# Nanobody variants against a phage head-tail adaptor

The target was a phage head-tail adaptor from Enterobacterales.

Target sequence: MRAGALRYRIKLYRPVISRDESGTEIVTVDYVTTVWAKAEALSHRKIRTADQQPVIEVQQFTVRPRADITINWLVEHQGRFFTVRTVDRNRPDRAIITTEADVQHDRV

Starting nanobody, numbered sequentially rather than by an antibody scheme: QLQLVESGGGLVQAGGSLRLSCTASGSTNGMGWFRQGPGKEREFVAYINLGSGIKYYADSVKGRFTISRDNAKNTLYLQMNSLKSEDTAVYYCAADVSPGSFGQVWGKGTRVTVSS

Computed backbone of the complex, before any changes:
């Protein structure tokens, strides 16, 4: 993969999962590093509601190969946070990280 | 338009406690707190996903800060215990109302000053 294709800096955060005294899941996010990435907004899937506003924003980030990134990590890109949903390592020269913004789709 | 109103900031001694509140004027997907200290970039503090109930904390505040929500009052709380001078910042309430990430709509902030 050509280094010139990686034009954005993104921050990576590892989740540490625990529970509070009431049994509610807690995720502590630990900053890991900042890396260069290609950032690509994918087609949004619109979920139609009565007066629909919600869309799912999917961002795909391509980085140099890394073994540590996995599902539920957080990516910060341009001040916005995205949750890792898949990591594709089929090509040996890159890792392709598919993420979603953590938003609720409004329902009627 | 969604509006967020923070309150509860103030001056407190190191080791003390403070509780921040944020009332939202409408529905949100999640809510959280960010802060900006003197000469620093705005940083993540805590977040709650309102669908799943999962709570997220920055490592620097885990164990000292507790985020919670009163759904009936549409109000977010941040209980801050064992405060340190490095917690001095303007604290911003933030909410998600559309596709993107947490922090799409912001309050005006409330100042917290921790004195030694």
């Amino acid at each position: 993969m050509r280094a010139g294709a990686l034009r954005y800096r993104i921050k990576l955060y590892r989740p540490v999962i625990s529970r509070d005294e009431s049994g509610t899941e807690i995720v502590t996010v630990d900053y890991v590093t900042t890396v260069w990435a290609k950032a690509e907004a994918l087609s949004h899937r619109k979920i139609r509601t009565a007066d629909q506003q919600p869309v799912i924003e999917v961002q795909q980030f391509t980085v140099r190969p890394r073994a540590d990134i996995t599902i539920n990590w957080l990516v910060e890109h341009q001040g916005r946070f995205f949750t890792v949903r898949t990591v594709d390592r089929n090509r040996p020269d890159r890792a392709i990280i598919t993420t979603e913004a953590d938003v609720q789709h409004d329902r009627v | 338009q969604l509006q967020l109103v923070e309150s509860g900031g103030g001056l407190v001694q190191a080791g003390g406690s403070l509780r921040l509140s944020c009332t939202a004027s409408g529905s949100t997907n999640g809510m959280g707190w960010f802060r900006q200290g003197p000469g620093k970039e705005r940083e993540f503090v805590a977040y709650i996903n309102l669908g799943s109930g999962i709570k997220y904390y920055a490592d620097s505040v885990k164990g000292r800060f507790t985020i919670s929500r009163d759904n009936a009052k549409n109000t977010l709380y941040l209980q801050m215990n064992s405060l340190k001078s490095e917690d001095t910042a303007v604290y911003y309430c933030a909410a998600d109302v559309s596709p993107g990430s947490f922090g799409q709509v912001w309050g005006k902030g409330t100042r917290v000053t921790v004195s030694s």

All structures and effects described here came from computation, and none was measured experimentally.

## CDR3 and target Arg80

The first variant changed proline 99 to isoleucine and glutamine 104 to methionine in the binder's CDR3, and predicted binding improved. Pro99 had grazed the target, whereas Ile99 made no consistent contact. Gln104 had lacked a steady partner, but Met104 lay against target Arg80, whose aliphatic stem can suit a nonpolar neighbour. Binder Ser101 and Phe102 lost their packing against target Arg80 and Phe81, respectively. Neither mutation could be credited alone, and both went into the current lead.

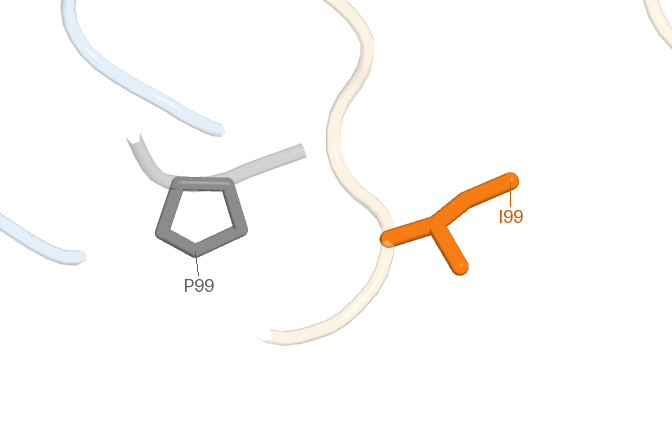
Proline 99 to isoleucine, with the old binder laid onto the new pose, the old side chain gray and the new one orange; target residues, otherwise blue, are too distant to appear. These views use one predicted model apiece and draw its polar contacts as dashes; a bond that most other predictions lack is treated as absent in the text.

## CDR1 and the tyrosines flanking CDR2

With asparagine 29 to phenylalanine in CDR1 and tyrosine 56 to asparagine in the strand leaving CDR2, predicted affinity trailed far behind that of the current lead. Asn29 had hydrogen-bonded to target His105, while Tyr56 had rested on target Val27 and Asp102 and hydrogen-bonded to the latter. The variant could not be placed reliably on the target, so its contacts were unknown, as was each mutation's share of the loss.

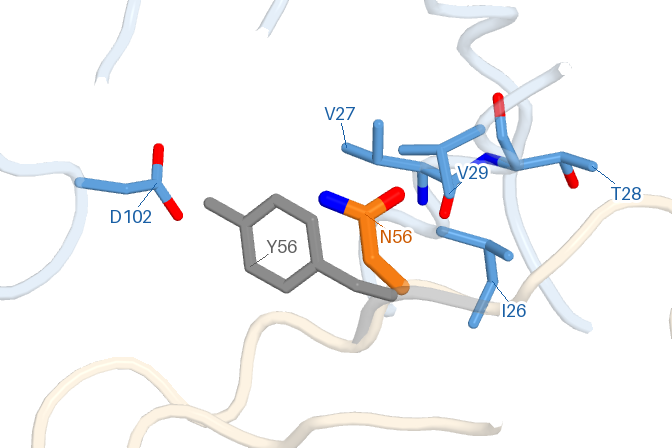
Tyrosine 56 to asparagine, laid onto the earlier design's pose beside target Ile26 to Val29 and Asp102.

Following tyrosine 56 to phenylalanine alone, the binder was expected to bind far less tightly than the current lead. Phenylalanine kept the ring but lacked the hydroxyl that had reached target Asp102. This suggested that an aromatic ring here depended on its polar tip, although no trustworthy complex emerged to confirm it.

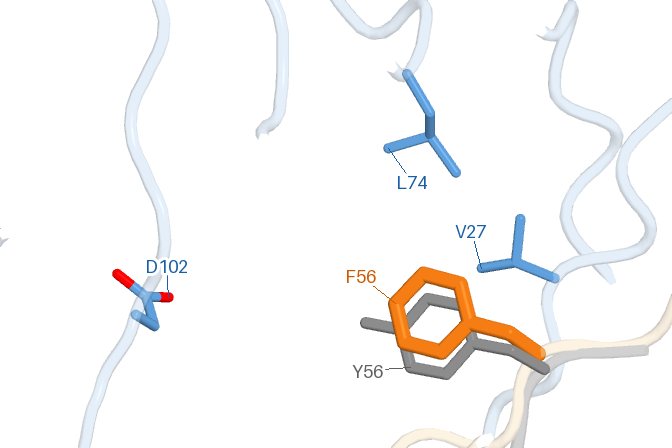
Tyrosine 56 to phenylalanine, with target Val27, Leu74 and Asp102.

When tyrosine 47 to valine was introduced into the current lead, at the start of CDR2, modelled binding declined sharply. Tyr47 had leaned on target Val103, and the variant had no well-defined binding mode. Valine is nonpolar, but it was probably too short to cover the same surface.

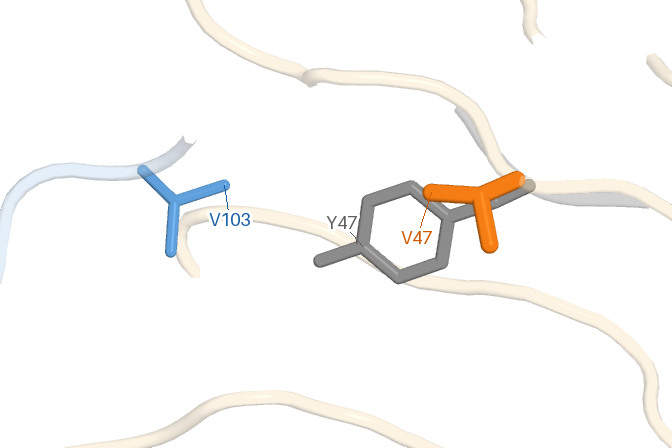
Tyrosine 47 to valine, beside target Val103.

## CDR3 beside target Val103

Against the current lead, the variant carrying aspartate 96 to leucine and serine 98 to leucine lost heavily on predicted affinity. Asp96 had sat against target Val103, while Ser98 had no regular partner. Leucine might seem a natural neighbour for valine, yet the complex could no longer be modelled with confidence. Replacing two polar residues may have altered the shape of CDR3.

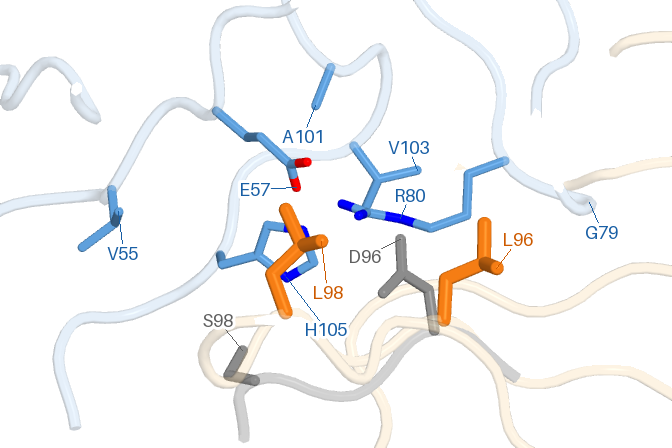
Aspartate 96 and serine 98 to leucine, laid onto the earlier design's pose near target Arg80, Val103 and His105.

## The strand paired with target Glu25 to Val29

For lysine 55 to tryptophan, the computed verdict was much weaker binding than the current lead's. Lys55 had formed main-chain hydrogen bonds with target Glu25 and Val27, as in a β-sheet, and had packed against target Ile26. No dependable pose was found, but a bulky indole could plausibly have hindered that strand pairing.

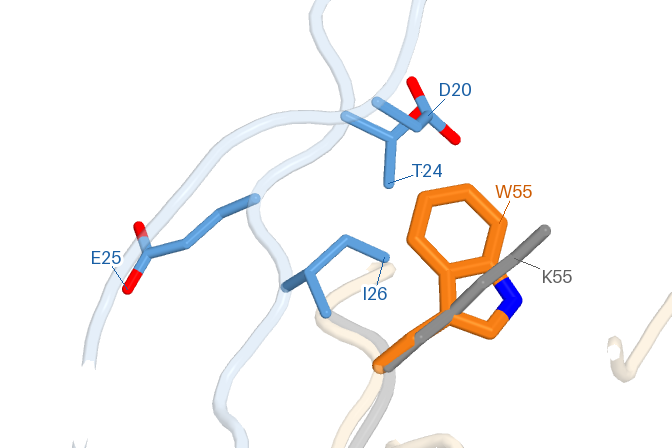
Lysine 55 to tryptophan, laid onto the earlier design's pose with target Asp20, Thr24, Glu25 and Ile26.

The predicted affinity conferred by isoleucine 54 to threonine far exceeded that of the current lead. Ile54 had simply rested against target Glu25, and Thr54 kept that contact while adding a hydrogen bond. Both residues are β-branched and comfortable in a strand, so the likely advantage was a hydroxyl facing the carboxylate in place of hydrocarbon. Thr54 was carried forward.

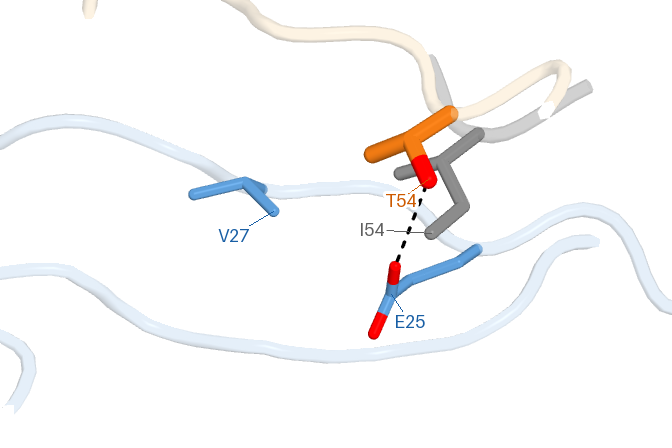
Isoleucine 54 to threonine, with target Glu25 and Val27.

After lysine 55 to alanine, the binder was predicted to hold the target far more loosely than the current lead did. Lys55 had been lying along target Thr24 and Ile26, and the variant gave no convincing complex. Alanine can make the same main-chain hydrogen bonds, so the lysine side chain itself seemed to matter. Taken with the tryptophan result, this pointed to a need for length with flexibility, or perhaps for positive charge.

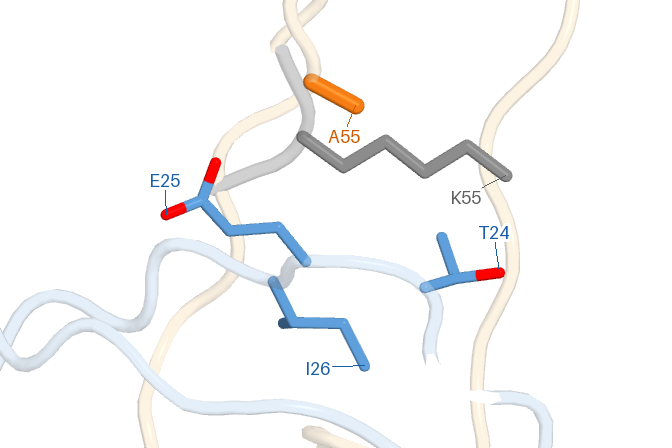
Lysine 55 to alanine, with target Thr24, Glu25 and Ile26.

## Around target Phe81 and Asp102

Following tyrosine 56 to methionine and, in CDR3, glycine 103 to glutamate, expected binding was about as tight as that of the current lead, which was retained. Met56 kept the contact with target Val27 and also reached target Phe81. Glu103 only brushed target Gln78 and Arg80, much as glycine had brushed the latter. A hydroxyl at 56 was therefore not indispensable: flexible methionine may have fitted where phenylalanine could not, unless Glu103 masked a loss.

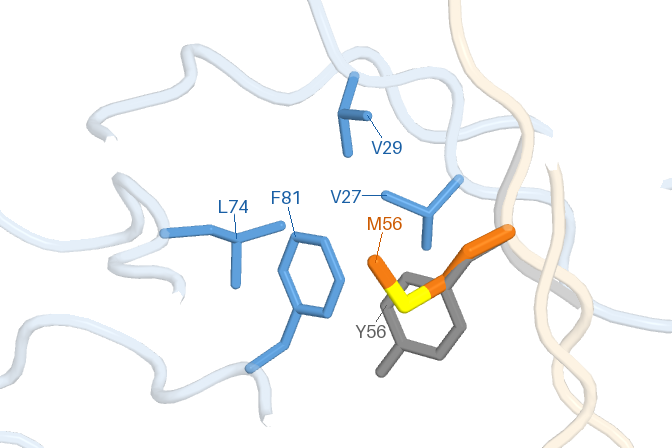
Tyrosine 56 to methionine, among target Val27, Val29, Leu74 and Phe81.

When asparagine 49 to histidine in CDR2 and serine 101 to aspartate in CDR3 entered the current lead, predicted binding fell steeply. Asn49 had hydrogen-bonded to the backbone of target Asp102. His49 still bonded to that residue and packed against both it and target Gln104, while position 101 had no stable contact either way. The contacts did not readily explain the drop, though losing the bond to the backbone or adding a charge to CDR3 might have contributed.

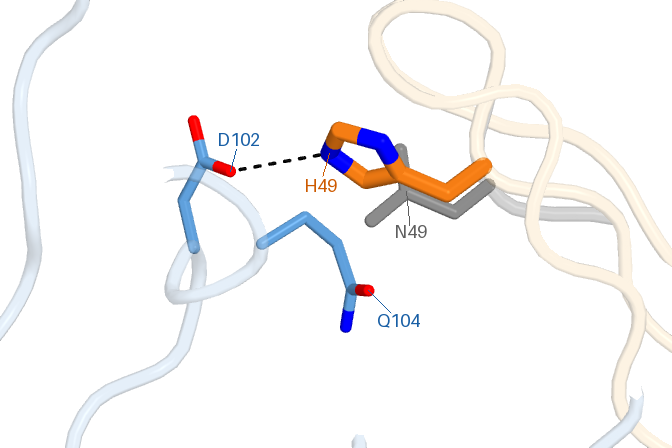
Asparagine 49 to histidine, with target Asp102 and Gln104.

## CDR3 between the target's Gly79 and His105 loops

Against the current lead, the serine 101 to alanine and methionine 104 to threonine variant lost by a wide margin on computed affinity. Ala101, like the serine, had no lasting contact. Met104 had covered target Gly79 and Arg80, whereas the shorter Thr104 merely skimmed target Gln78 and Gly79. Reduced packing was a plausible cause, but an effect of Ala101 on the loop could not be excluded.

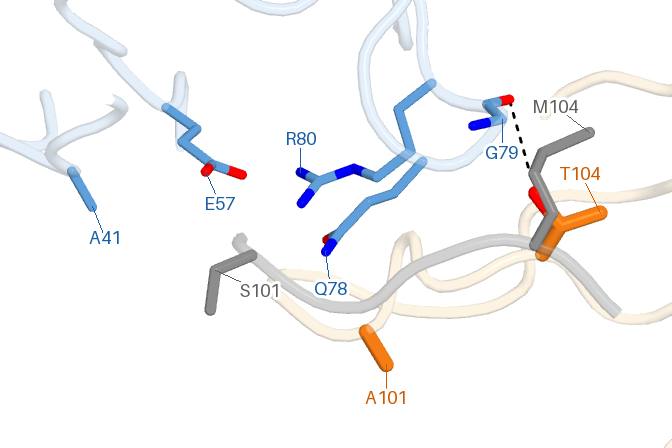
Methionine 104 to threonine and serine 101 to alanine, with target residues including Gln78, Gly79 and Arg80.

For phenylalanine 102 to arginine, the verdict was essentially unchanged predicted binding. The main chain of Phe102 had hydrogen-bonded to target Arg80, while Arg102 only grazed target Gln78. Elsewhere, binder Ile99 gained packing against target His44, and the backbone of binder Gly100 bonded to target Glu57. The loop appeared to have traded contacts of similar worth, and the current lead stayed.

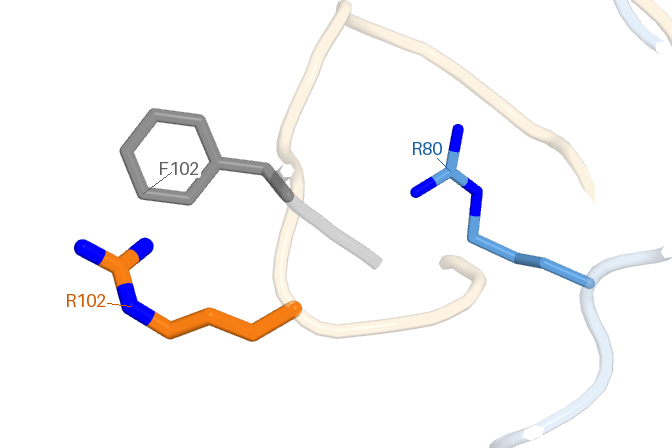
Phenylalanine 102 to arginine, beside target Arg80.

With serine 98 to asparagine and glycine 100 to aspartate, modelled affinity exceeded that of the current lead. Ser98 had by now been hydrogen-bonding to target Arg80, whereas Asn98 lightly touched target His105. Neither Gly100 nor Asp100 had a steady partner. The new hydrogen bond came from the unchanged binder Asp96, to target His105, which suggested an indirect benefit through loop conformation. Both mutations were kept.

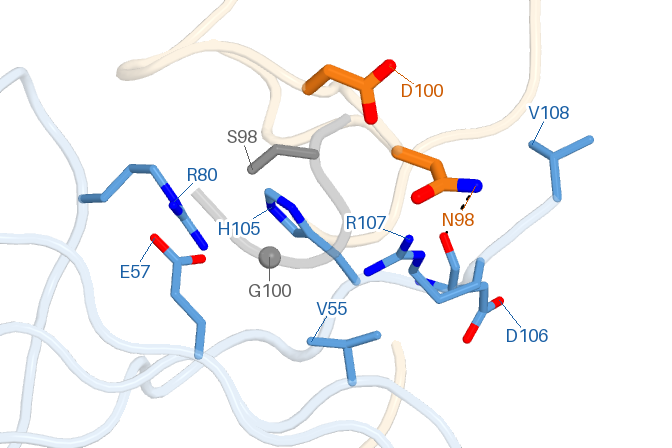
Serine 98 to asparagine and glycine 100 to aspartate, with target residues including Glu57, Arg80, His105 and Asp106.

## The two ends of CDR2

After threonine 54 to isoleucine and glycine 103 to asparagine, the binder's predicted hold was far looser than the current lead's. Ile54 still lay on target Glu25 but lost the hydrogen bond, and position 103 remained peripheral. Binder Tyr47 and Asp96 lost their packing with target Val103, as did binder Lys55 with target Ile26, although the backbone of binder Ser101 gained a bond to target Arg80. The result agreed with the earlier single mutation at 54, without ruling out a cost from Asn103.

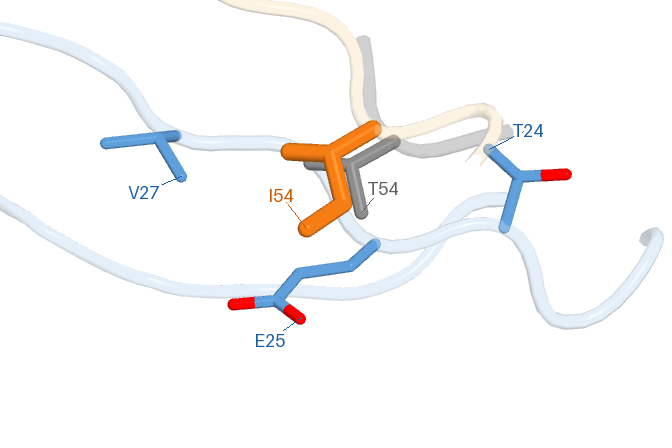
Threonine 54 to isoleucine, with target Thr24, Glu25 and Val27.

Following tyrosine 47 to arginine, the binder was expected to bind less tightly than the current lead. Arg47 gave up the tyrosine's contact with target Val103, packed against target Phe81 and Asp102, and engaged Asp102 through a salt bridge and a hydrogen bond to its backbone. Binder Asn29 also gained a bond to target His105. These additions apparently did not repay the lost ring packing and the cost of taking charged groups out of water.

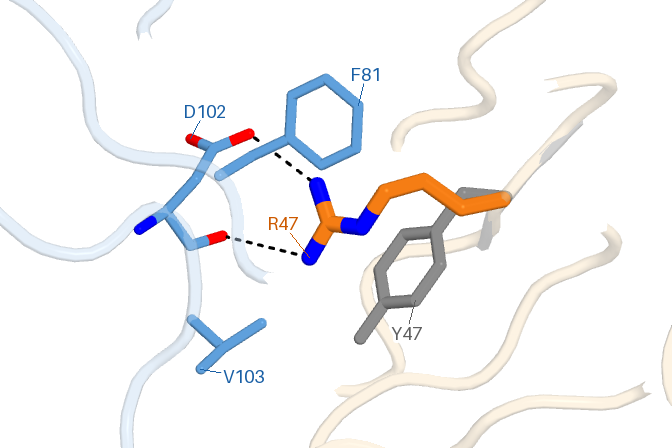
Tyrosine 47 to arginine, with target Phe81, Asp102 and Val103.

## The CDR3 rim

When asparagine 98 to aspartate and phenylalanine 102 to asparagine were introduced, computed binding held about steady. Asn98 had just reached target His105, and Asp98 sat near the like charge of target Asp106. Position 102 stayed marginal, brushing target Gln78 before and both Gln78 and Arg80 afterwards. Any repulsion seemed small or compensated, and the current lead was unchanged.

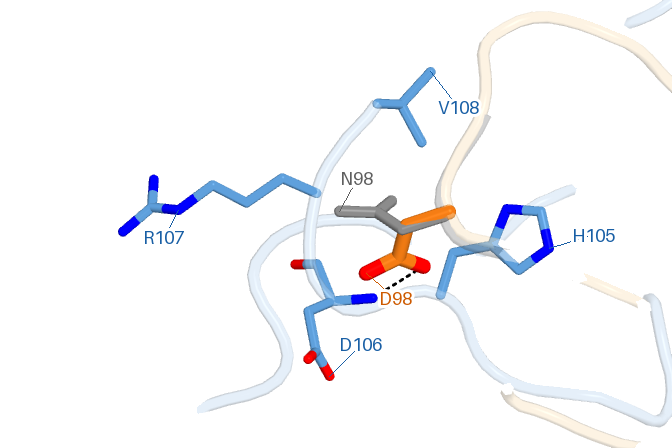
Asparagine 98 to aspartate, with target His105, Asp106, Arg107 and Val108.

Against the current lead, the asparagine 98 to serine and methionine 104 to phenylalanine variant lost badly on predicted affinity. Ser98 touched target His105 as lightly as asparagine had, while Phe104 kept methionine's contact with target Gly79 but not with Arg80. Binder Asp96 also lost its packing against target Arg80 and its hydrogen bond to target His105. Either mutation could have shifted CDR3 away from these partners.

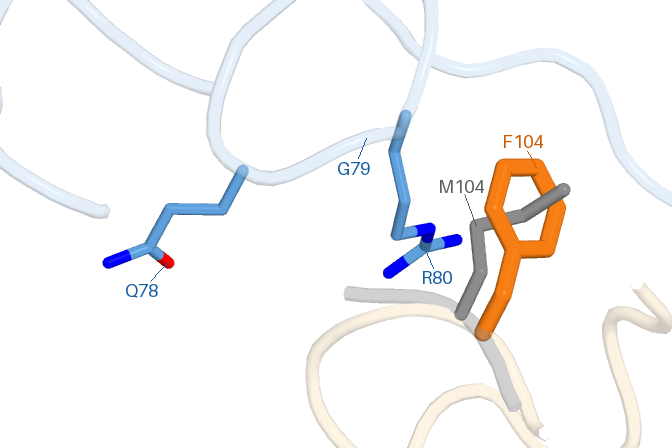
Methionine 104 to phenylalanine, with target Gln78, Gly79 and Arg80.

## The strand face over target Glu25 and Val27

For threonine 54 to tyrosine together with tyrosine 56 to leucine, the modelled verdict was much poorer binding than the current lead's. Thr54 had hydrogen-bonded to target Glu25, and Tyr56 had spanned target Val27, Phe81 and Asp102, bonding to the aspartate. With both replaced, the binder had no reliable placement, and the two effects could not be separated.

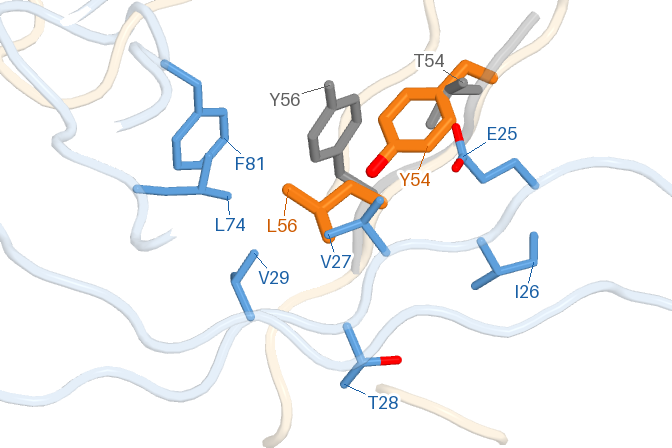
Threonine 54 to tyrosine and tyrosine 56 to leucine, laid onto the earlier design's pose with target Glu25 to Val29, Leu74 and Phe81.

The predicted affinity conferred by threonine 54 to tyrosine alone trailed far behind that of the current lead. Again no credible complex formed, so this mutation was sufficient for a large loss, and the previous variant said little about Leu56. Tyrosine carries its hydroxyl much farther from the backbone, probably too far to reproduce threonine's bond to target Glu25.

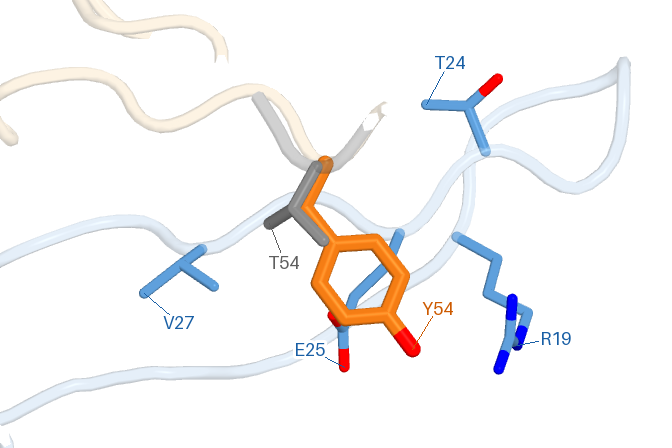
Threonine 54 to tyrosine, laid onto the earlier design's pose with target Arg19, Thr24, Glu25 and Val27.

## The whole interface

The best design combined isoleucine 54 to threonine, serine 98 to asparagine, proline 99 to isoleucine, glycine 100 to aspartate and glutamine 104 to methionine. Its predicted binding was far better than that of the starting nanobody, and its interface was modelled with confidence.

Final sequence: QLQLVESGGGLVQAGGSLRLSCTASGSTNGMGWFRQGPGKEREFVAYINLGSGTKYYADSVKGRFTISRDNAKNTLYLQMNSLKSEDTAVYYCAADVNIDSFGMVWGKGTRVTVSS

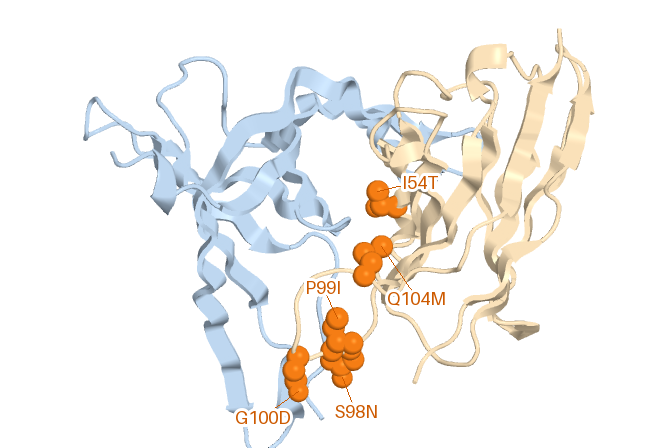
The final complex, with the target pale blue, the binder pale orange and the side chains that differ from the start as orange spheres.

The predictions favored a binder that paired its backbone, at Lys55, Tyr57 and Asp59, with the target strand from Glu25 to Val29. Along that strand they preferred a compact hydroxyl-bearing threonine at binder position 54, facing target Glu25, and a long, flexible lysine at 55. Tyrosine at 56 linked target Val27, Phe81 and Asp102, with methionine the only tolerated replacement, seen in a double variant. Nearby, binder Tyr47 and Asn49 met target Val103 and the Asp102 backbone. The binder's framework extended the interface, with Phe44 against target Val29 and Phe81, Phe34 against target Gly79, and Glu41 in a salt bridge with target Arg9.

In CDR3, the favored designs laid a flexible, nonpolar Met104 over target Gly79 and Arg80, and the best placed Asp96 in a salt bridge with target Arg80 and a hydrogen bond with target His105. Binder Asn98, Ile99 and Asp100 may have helped mainly by shaping the loop, although all these CDR3 preferences rested on paired mutations. Position 102 was comparatively permissive.

The predictions argued against isoleucine or tyrosine at 54, alanine or tryptophan at 55, phenylalanine at 56, and valine or arginine at 47. They favored keeping the fit of these side chains even over a replacement, such as Arg47, that offered additional polar contacts.